Target, an AAA family ATPase from Nocardiaceae (possibly a single domain of it): MIRVLVGPPCAGKSTYIAEHAEPGDTIVDFDALAKAFGSTAHHDTPLSMRRVVHAARHAAITQILMGRVENAWIIDTDPTRMMKAQYRRAGAEIVLLDPGLADCLQRAAEDNRPDWTADQIRRWYRMRKTA

Starting binder, a nanobody: DVQLVESGGGLVQPGGSLRLSCAASGFTSSIYDMGWFRQAPGKEREFIGAIWWKTGIKYYAVSEKGRFTISRDNSKNTLYLQMNSLRPEDTAVYYCAAVTRPPRSLIDPASWAYWGQGTLVTVSS

The predicted pose of the binder on its target:
């Protein structure tokens, strides 16, 4: 079973996976990958490392969509139309976590996220209104 | 004896709003998730959204466009569905569902153990 969690930053995607994933499930989470590559920044990965993490994340998703694992969780904040189509072709379950703008902003502040996180949250909600 | 009882369905004009309720009772184990599904005429039952009861974290079908909002009243063991800007294609029987363990599939009705009898929502002029 492939599960894709969509939603704004601070929607609770990682928390949901932490409580629902079973031992042996493959988890694709940008921030977890960044930590594995040596990042110590809290949700503020340096630019050069971000490119490496994005490449690794993309490769992992490709293998998962080819059926290489039995169970997987993919965090994808705002998938493209092409990515959504690829997820559907692979039979993935796609769900949206949406606690609302105010709750996401509060969680970002409580989690000491970088200042630009609030702008990303607001942008995510603006894009949903125009889509 | 476990019961999920939906209420609030009825006839509404296009563009209107409706609030559905689902009262849960008789659970001997803690509720893990509660959610909403619907079944339009001639279609399969489809997932709308759910709440992870312990935390209040909400998740929706990816096709949801912000017209529907799920909420709860934990003190009354009641789940709500607020439906706004209703359209004729929203006409369906709306079902409340629950699980007492993490569902293997979040959106497949077969993974949900407890069901209400449903409430009919008709969106028509």
């Amino acid at each position: 079973m492939i599960r894709v969690l969509v939603g704004p930053p601070c929607a609770g995607k990682s928390t949901y996976i932490a409580e629902h994933a079973e031992p042996g499930d493959t988890i694709v989470d940008f921030d977890a990958l960044a930590k594995a590559f040596g990042s110590t920044a809290h949700h503020d990965t340096p630019l050069s490392m971000r490119r490496v993490v994005h490449a690794a994340r993309h490769a992992a998703i490709t293998q998962i969509l080819m059926g290489r694992v039995e169970n997987a969780w993919i965090i994808d904040t705002d998938p493209t139309r092409m990515m959504k189509a690829q997820y559907r072709r692979a039979g993935a379950e796609i769900v949206l976590l949406d606690p609302g703008l105010a709750d996401c902003l509060q969680r970002a502040a409580e989690d000491n996220r970088p200042d630009w996180t609030a702008d990303q949250i607001r942008r995510w909600y603006r894009m949903r209104k125009t889509a | 004896d476990v019961q999920l009882v939906e209420s609030g369905g009825g006839l509404v004009q296009p563009g209107g709003s409706l609030r559905l309720s689902c009262a849960a009772s008789g659970f001997t184990s803690s509720i893990y998730d509660m959610g909403w599904f619907r079944q339009a005429p001639g279609k399969e039952r489809e997932f709308i959204g759910a709440i992870w009861w312990k935390t209040g974290i909400k998740y929706y079908a990816v096709s949801e466009k912000g017209r529907f909002t799920i909420s709860r009243d934990n003190s009354k063991n009641t789940l709500y569905l607020q439906m706004n800007s209703l359209r004729p294609e929203d006409t369906a029987v709306y079902y409340c569902a629950a699980v007492t363990r993490p569902p293997r599939s979040l959106i497949d009705p077969a993974s949900w153990a407890y069901w209400g009898q449903g409430t009919l929502v008709t969106v028509s002029s």

The site has a helical side, carrying target T15, Y16, E19 and H20, and a strand side, carrying target R3 and the stretch from E93 to D98. Binder Y32 in CDR1 and W52 in CDR2 rest on the helix, while I57 and Y59 reach between the two sides. Framework residue Y60 makes a backbone hydrogen bond with target L96, and CDR3 residues 104 to 107 gather around target R3 and E93.

Numbering is sequential along each chain, with no antibody scheme. The structures are computed, so every effect on binding is a prediction rather than a measurement. Each variant carries swaps in the binder and is compared with its parent, the best design so far.

Swapping I to K at position 107 is expected to hurt badly. The isoleucine lies against target E93, and with lysine the model finds no reliable binding arrangement. Evidently a nearby acid is not enough to make a positive charge welcome.

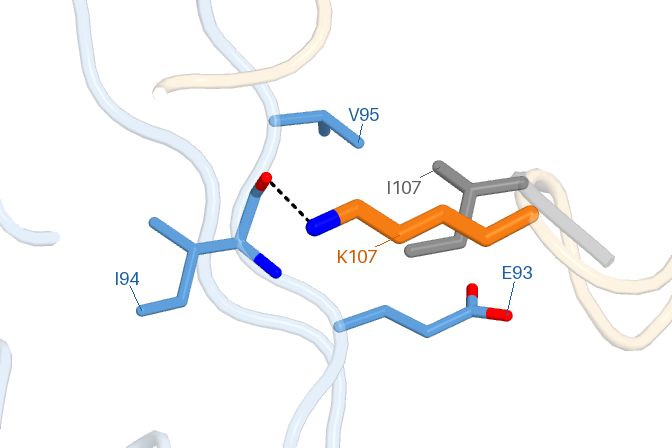
I to K at position 107 near target E93, I94 and V95, with the old side chain gray, the new one orange and target residues blue. Here and below, any dashes link polar atoms that lie close in one sampled model; the text goes by what most predictions agree on, which may be fewer bonds.

R to H at position 104 ranks far worse. The parent's R104 hydrogen-bonds through its backbone to target R3, whereas the variant cannot be placed with confidence. Histidine offers the same backbone, which suggests that arginine's length or charge also matters.

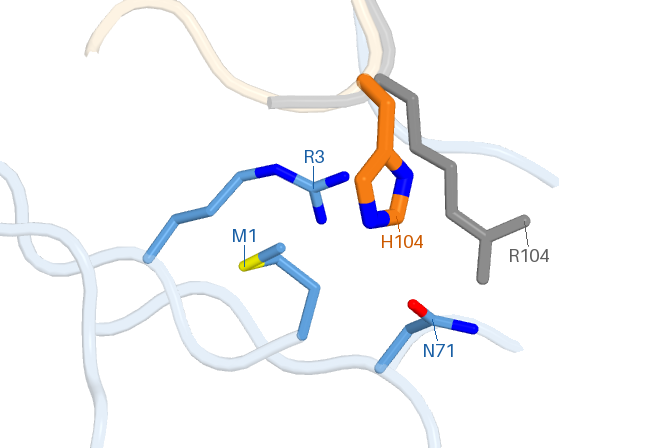
R to H at position 104, overlaid on the parent's pose, with target M1, R3 and N71.

With Y to L at position 32, the design ranks far better and becomes the parent. Both side chains touch target H20, but neighboring binder D33 now rests on H20 too and hydrogen-bonds to it and to target Y16. Binder Y60 loses contact with target D98. The smaller leucine may let CDR1 settle where D33 can reach the helix.

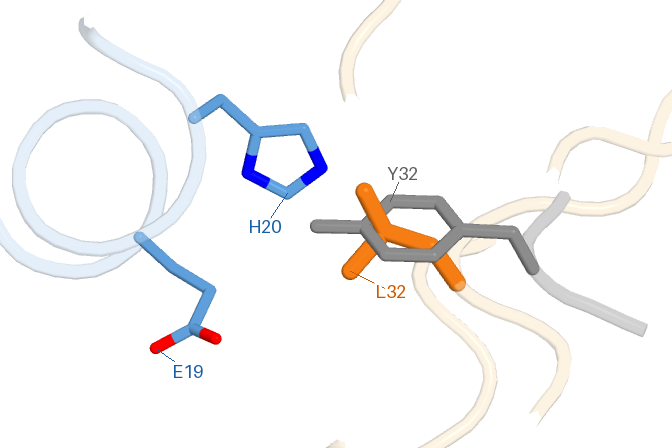
Y to L at position 32, beside target E19 and H20.

Combining T to I at position 55 with R to E at position 104 ranks far worse. Position 55 has no lasting target contact either way. In this parent, R104 forms salt bridges with target E22 and D25 and a hydrogen bond with target N71, despite the like charge of target R3 nearby. Glutamate keeps only the backbone bond to R3. Losing those partners is a plausible cause, though the swaps are not separated.

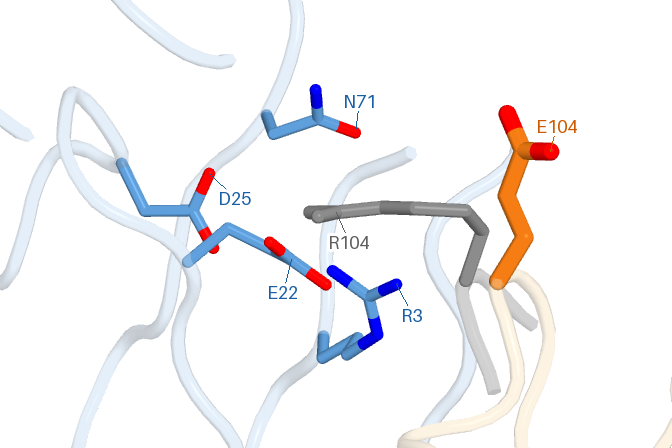
R to E at position 104, among target R3, E22, D25 and N71.

S to G at position 105 leaves the ranking about level, and the parent stays. Serine's hydrogen bond to target E93 disappears, and glycine only grazes that residue and target M1. The backbones of binder I107 and D108 bond to E93 instead, perhaps making up the loss.

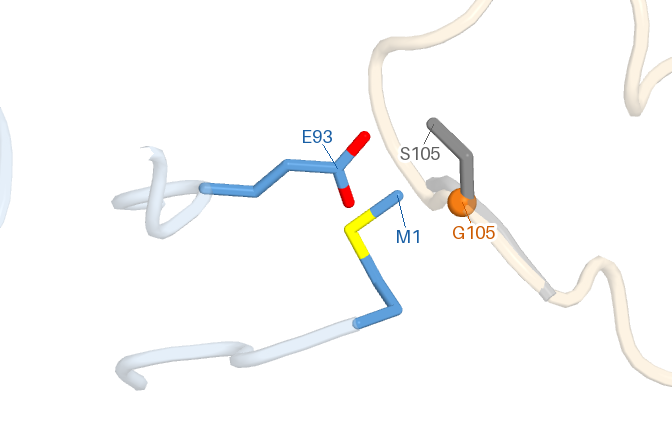
S to G at position 105, beside target M1 and E93.

D to T at position 33, together with R to Y at position 104, is expected to hurt greatly. The pair removes the aspartate that bonds to target Y16 and H20 and the arginine that pairs with target E22 and D25. No dependable complex emerges, and either loss could contribute.

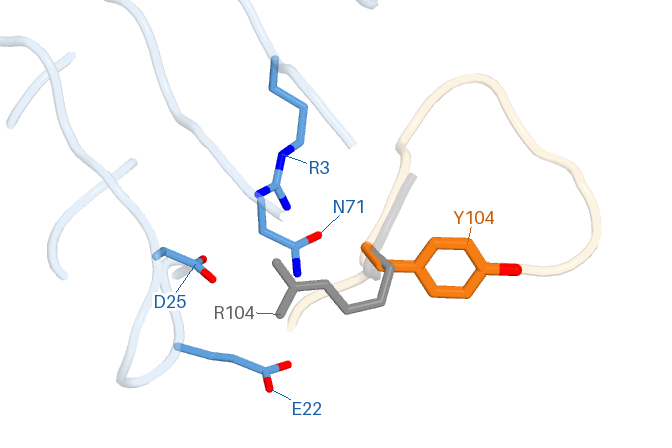
R to Y at position 104, overlaid on the parent's pose, with target R3, E22, D25 and N71.

A variant with Y to F at position 59 and S to R at position 105 ranks far worse. Each swap removes a hydrogen-bonding hydroxyl, the first partnered with target Y16 and the second with target E93. The placement is too uncertain to reveal what the replacements do.

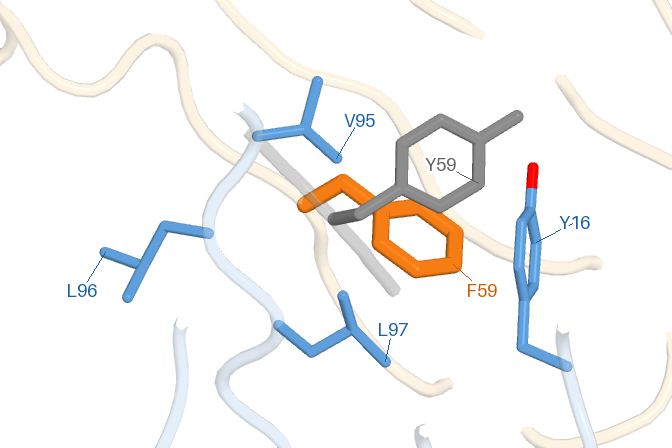
Y to F at position 59, with target Y16, V95, L96 and L97.

Y to R at position 59 plus L to F at position 106 also ranks much worse. The parent's Y59 lies on target Y16, V95 and L97, and its L106 sits among target R3, Y16, W73 and V95. A charge or a rigid ring may fit this largely nonpolar patch poorly, but there is no trustworthy pose to check.

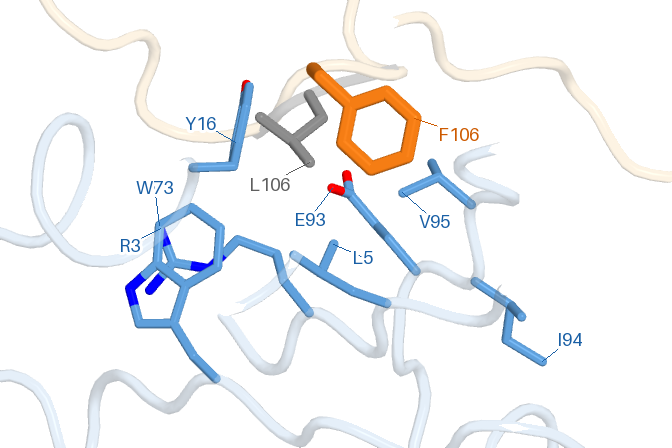
L to F at position 106, overlaid on the parent's pose, with target residues including L5, Y16, W73 and V95.

Changing L to F at position 32 and S to F at position 105 is expected to hurt severely. Rings replace the leucine against target H20 and the serine bonded to target E93, and the binding geometry becomes uncertain. Crowding at either position is a reasonable guess.

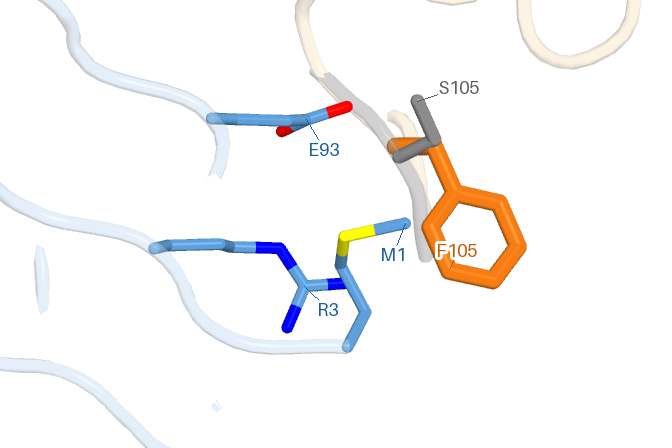
S to F at position 105, near target M1, R3 and E93.

K to A at position 58 with L to M at position 106 ranks better, and both swaps are carried forward. Lysine only brushes target residues 96 to 99, whereas alanine makes a backbone-to-backbone hydrogen bond with target D98. Methionine trades target W73 for L5 and keeps leucine's other contacts, perhaps because its flexible chain adapts to the patch. Binder L32 now touches target E19, binder K54 forms a salt bridge with it, and binder I57 reaches target R107. Neither swap can take the credit alone.

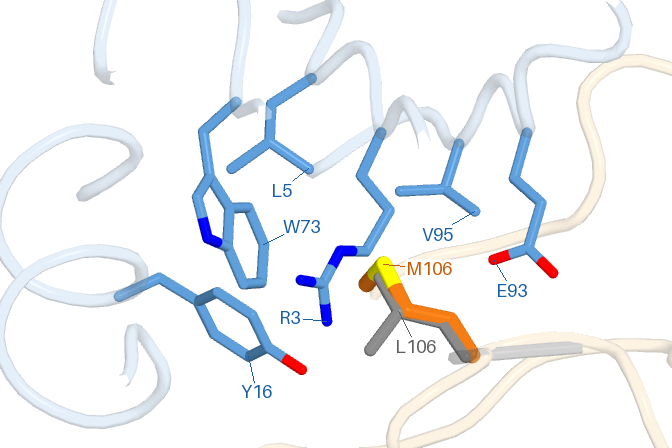
L to M at position 106, among target R3, L5, Y16, W73, E93 and V95.

Pairing K to N at position 54 with I to F at position 107 makes little difference, so the parent is retained. The salt bridge to target E19 goes, while phenylalanine adds contact with target V95 and a backbone bond to target E93. Binder V62 gains a backbone bond with target I94, but binder D33, Y60 and M106 each lose a contact. The gains and losses may cancel.

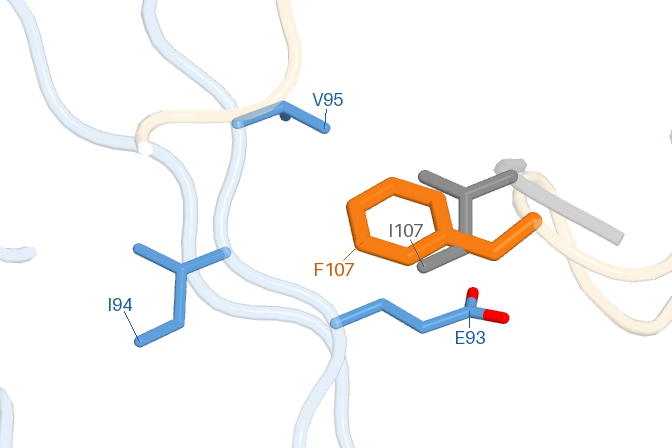
I to F at position 107, beside target E93, I94 and V95.

W to V at position 52 ranks worse. Tryptophan spans target T15, Y16, E19 and H20, while valine reaches only Y16 and H20. Binder L32 and K54 also let go of target E19, and binder D33 loses its bond to target Y16. New contacts from binder I57 to target G12 and T15 apparently do not compensate.

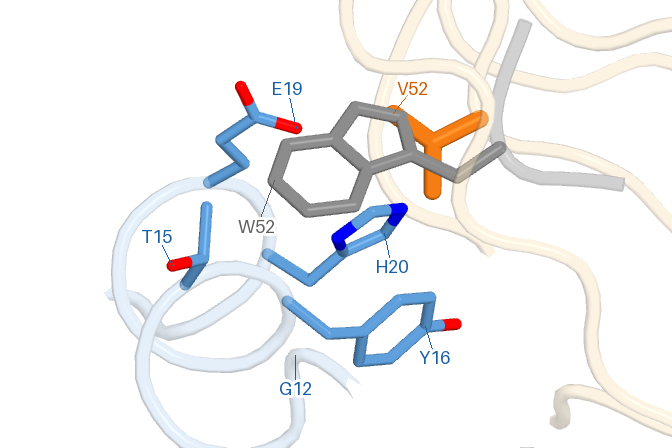
W to V at position 52, with target G12, T15, Y16, E19 and H20.

Together, W to N at position 52 and Y to F at position 59 are expected to hurt sharply. Both original residues touch target Y16, so the variant gives up a broad ring and a hydrogen bond around the same residue. That may be why it has no convincing docked position.

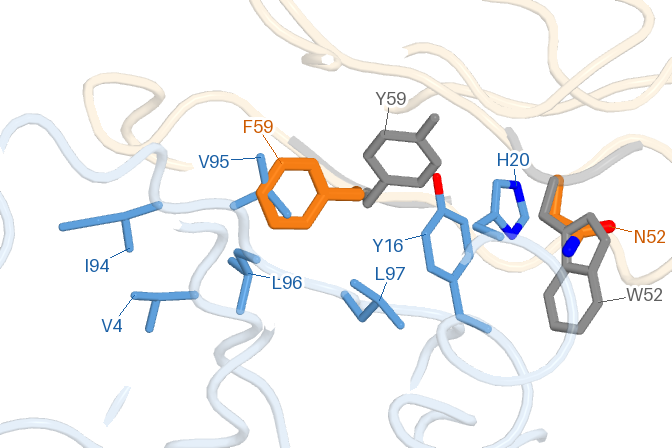
W to N at position 52 and Y to F at position 59, overlaid on the parent's pose, with target residues including Y16, H20, V95 and L97.

S to T at position 105 is expected to hurt. Threonine presses against target M1 and E93 without making serine's hydrogen bond, although the backbone of binder I107 gains one to E93. The extra methyl group may be awkward in a tight space.

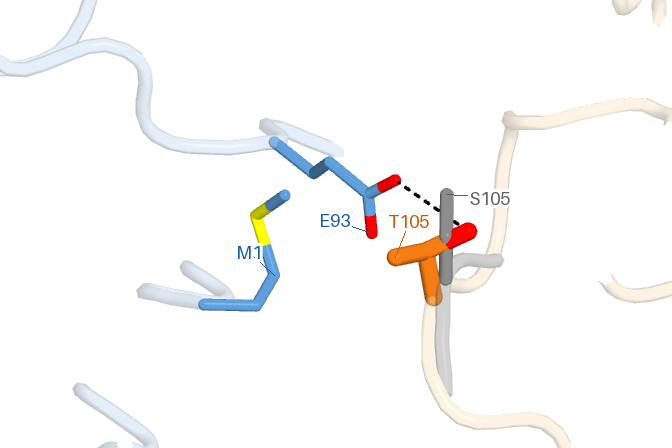
S to T at position 105, beside target M1 and E93.

S to D at position 105 ranks far worse. An acid replaces the hydroxyl bonded to target E93, and the model no longer settles on a complex. Repulsion between the two carboxylates is a likely explanation.

Before that pairing can be set aside,

The swaps W to K at position 52 and R to W at position 104, made together, rank far worse. They remove the ring covering the target helix and the arginine bonded to target E22 and N71. With no credible pose, their effects cannot be told apart.

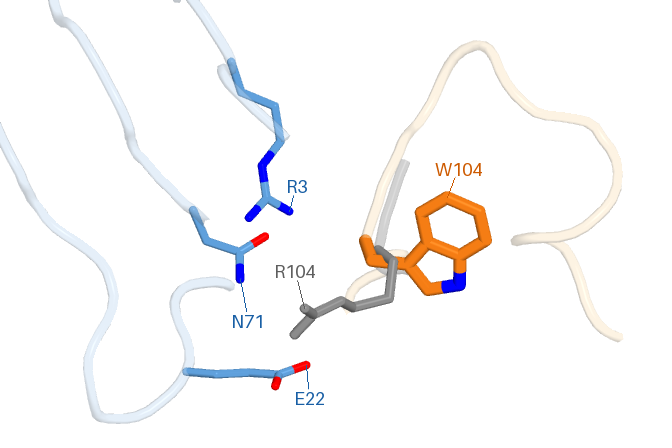
R to W at position 104, overlaid on the parent's pose, with target R3, E22 and N71.

The single swap S to D at position 105, described just above, comes next in the actual order of variants. Ranking far worse, it leaves the parent unchanged.

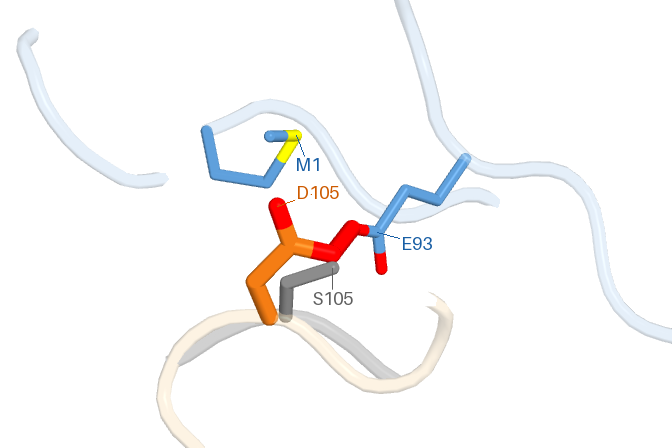
S to D at position 105, beside target M1 and E93.

S to R at position 105 with I to H at position 107 is expected to hurt a great deal. Arginine touches target M1 but lacks serine's bond to target E93. Histidine lies on target E93 and V95 and adds a backbone bond to E93, while binder M106 loses target L5. The bulk of arginine may shift the loop, though histidine could share the blame.

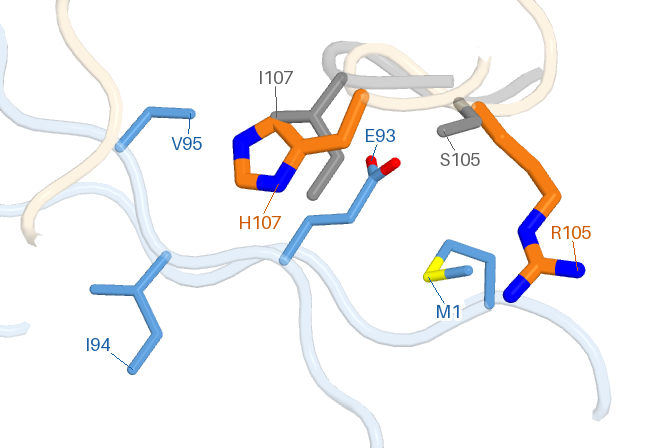
S to R at position 105 and I to H at position 107, with target M1, E93, I94 and V95.

W to S at position 52 with A to P at position 58 ranks better, and both are kept. Serine touches target Y16 and hydrogen-bonds to target E19, which valine's side chain cannot do. Proline gives up the backbone bond to target D98 and rests on target P99. Binder I57 moves from target R107 to G12 and T15, and binder K54 loses its salt bridge. The new polar contact, a stiffer CDR2 or both could explain the gain.

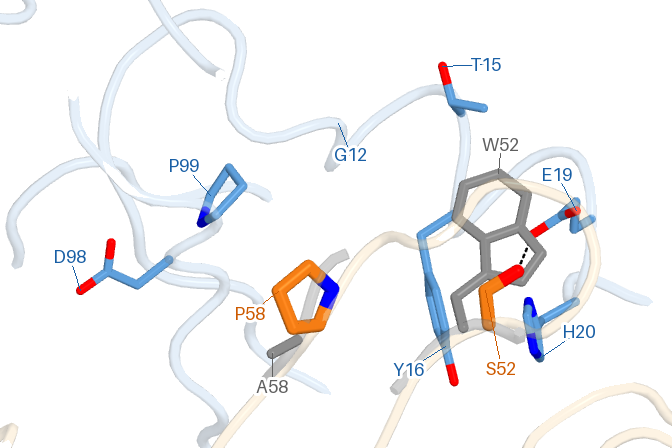
W to S at position 52 and A to P at position 58, with target G12, T15, Y16, E19, H20, D98 and P99.

This variant is the best overall. It differs from the start by L32, S52, P58 and M106, ranks far better, and has a confidently predicted interface.

Final binder: DVQLVESGGGLVQPGGSLRLSCAASGFTSSILDMGWFRQAPGKEREFIGAISWKTGIPYYAVSEKGRFTISRDNSKNTLYLQMNSLRPEDTAVYYCAAVTRPPRSMIDPASWAYWGQGTLVTVSS

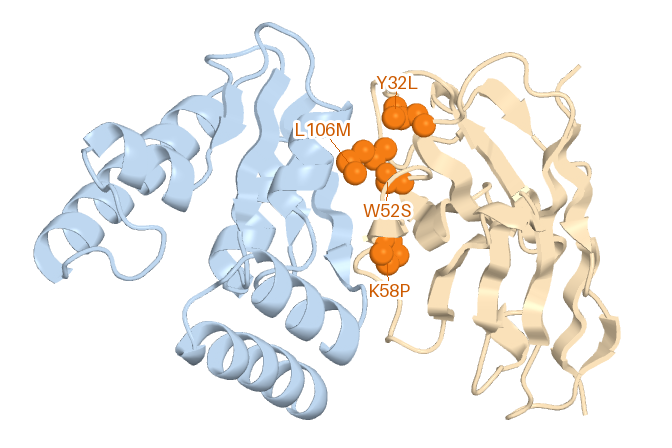
The whole final complex, with the target pale blue, the binder pale orange and side chains that differ from the start as orange spheres.

The predictions favor a binder that holds both the helix and the strands. At the helix, they prefer leucine to tyrosine at binder position 32, with D33 bonding to target Y16 and H20. Position 52 can be a broad tryptophan, but serine ranks higher when accompanied by proline at 58. Binder Y59 and M106 cover the nonpolar patch around target Y16 and V95, while the backbone of binder Y60 pairs with target L96. In CDR3, the models favor arginine at 104, a very small residue such as serine or glycine at 105, and a nonpolar one at 107. They disfavor valine at 52, replacement of R104, bulk or negative charge at 105, and lysine at 107. Replacing Y59 also looks risky, although it is only ever changed alongside another swap.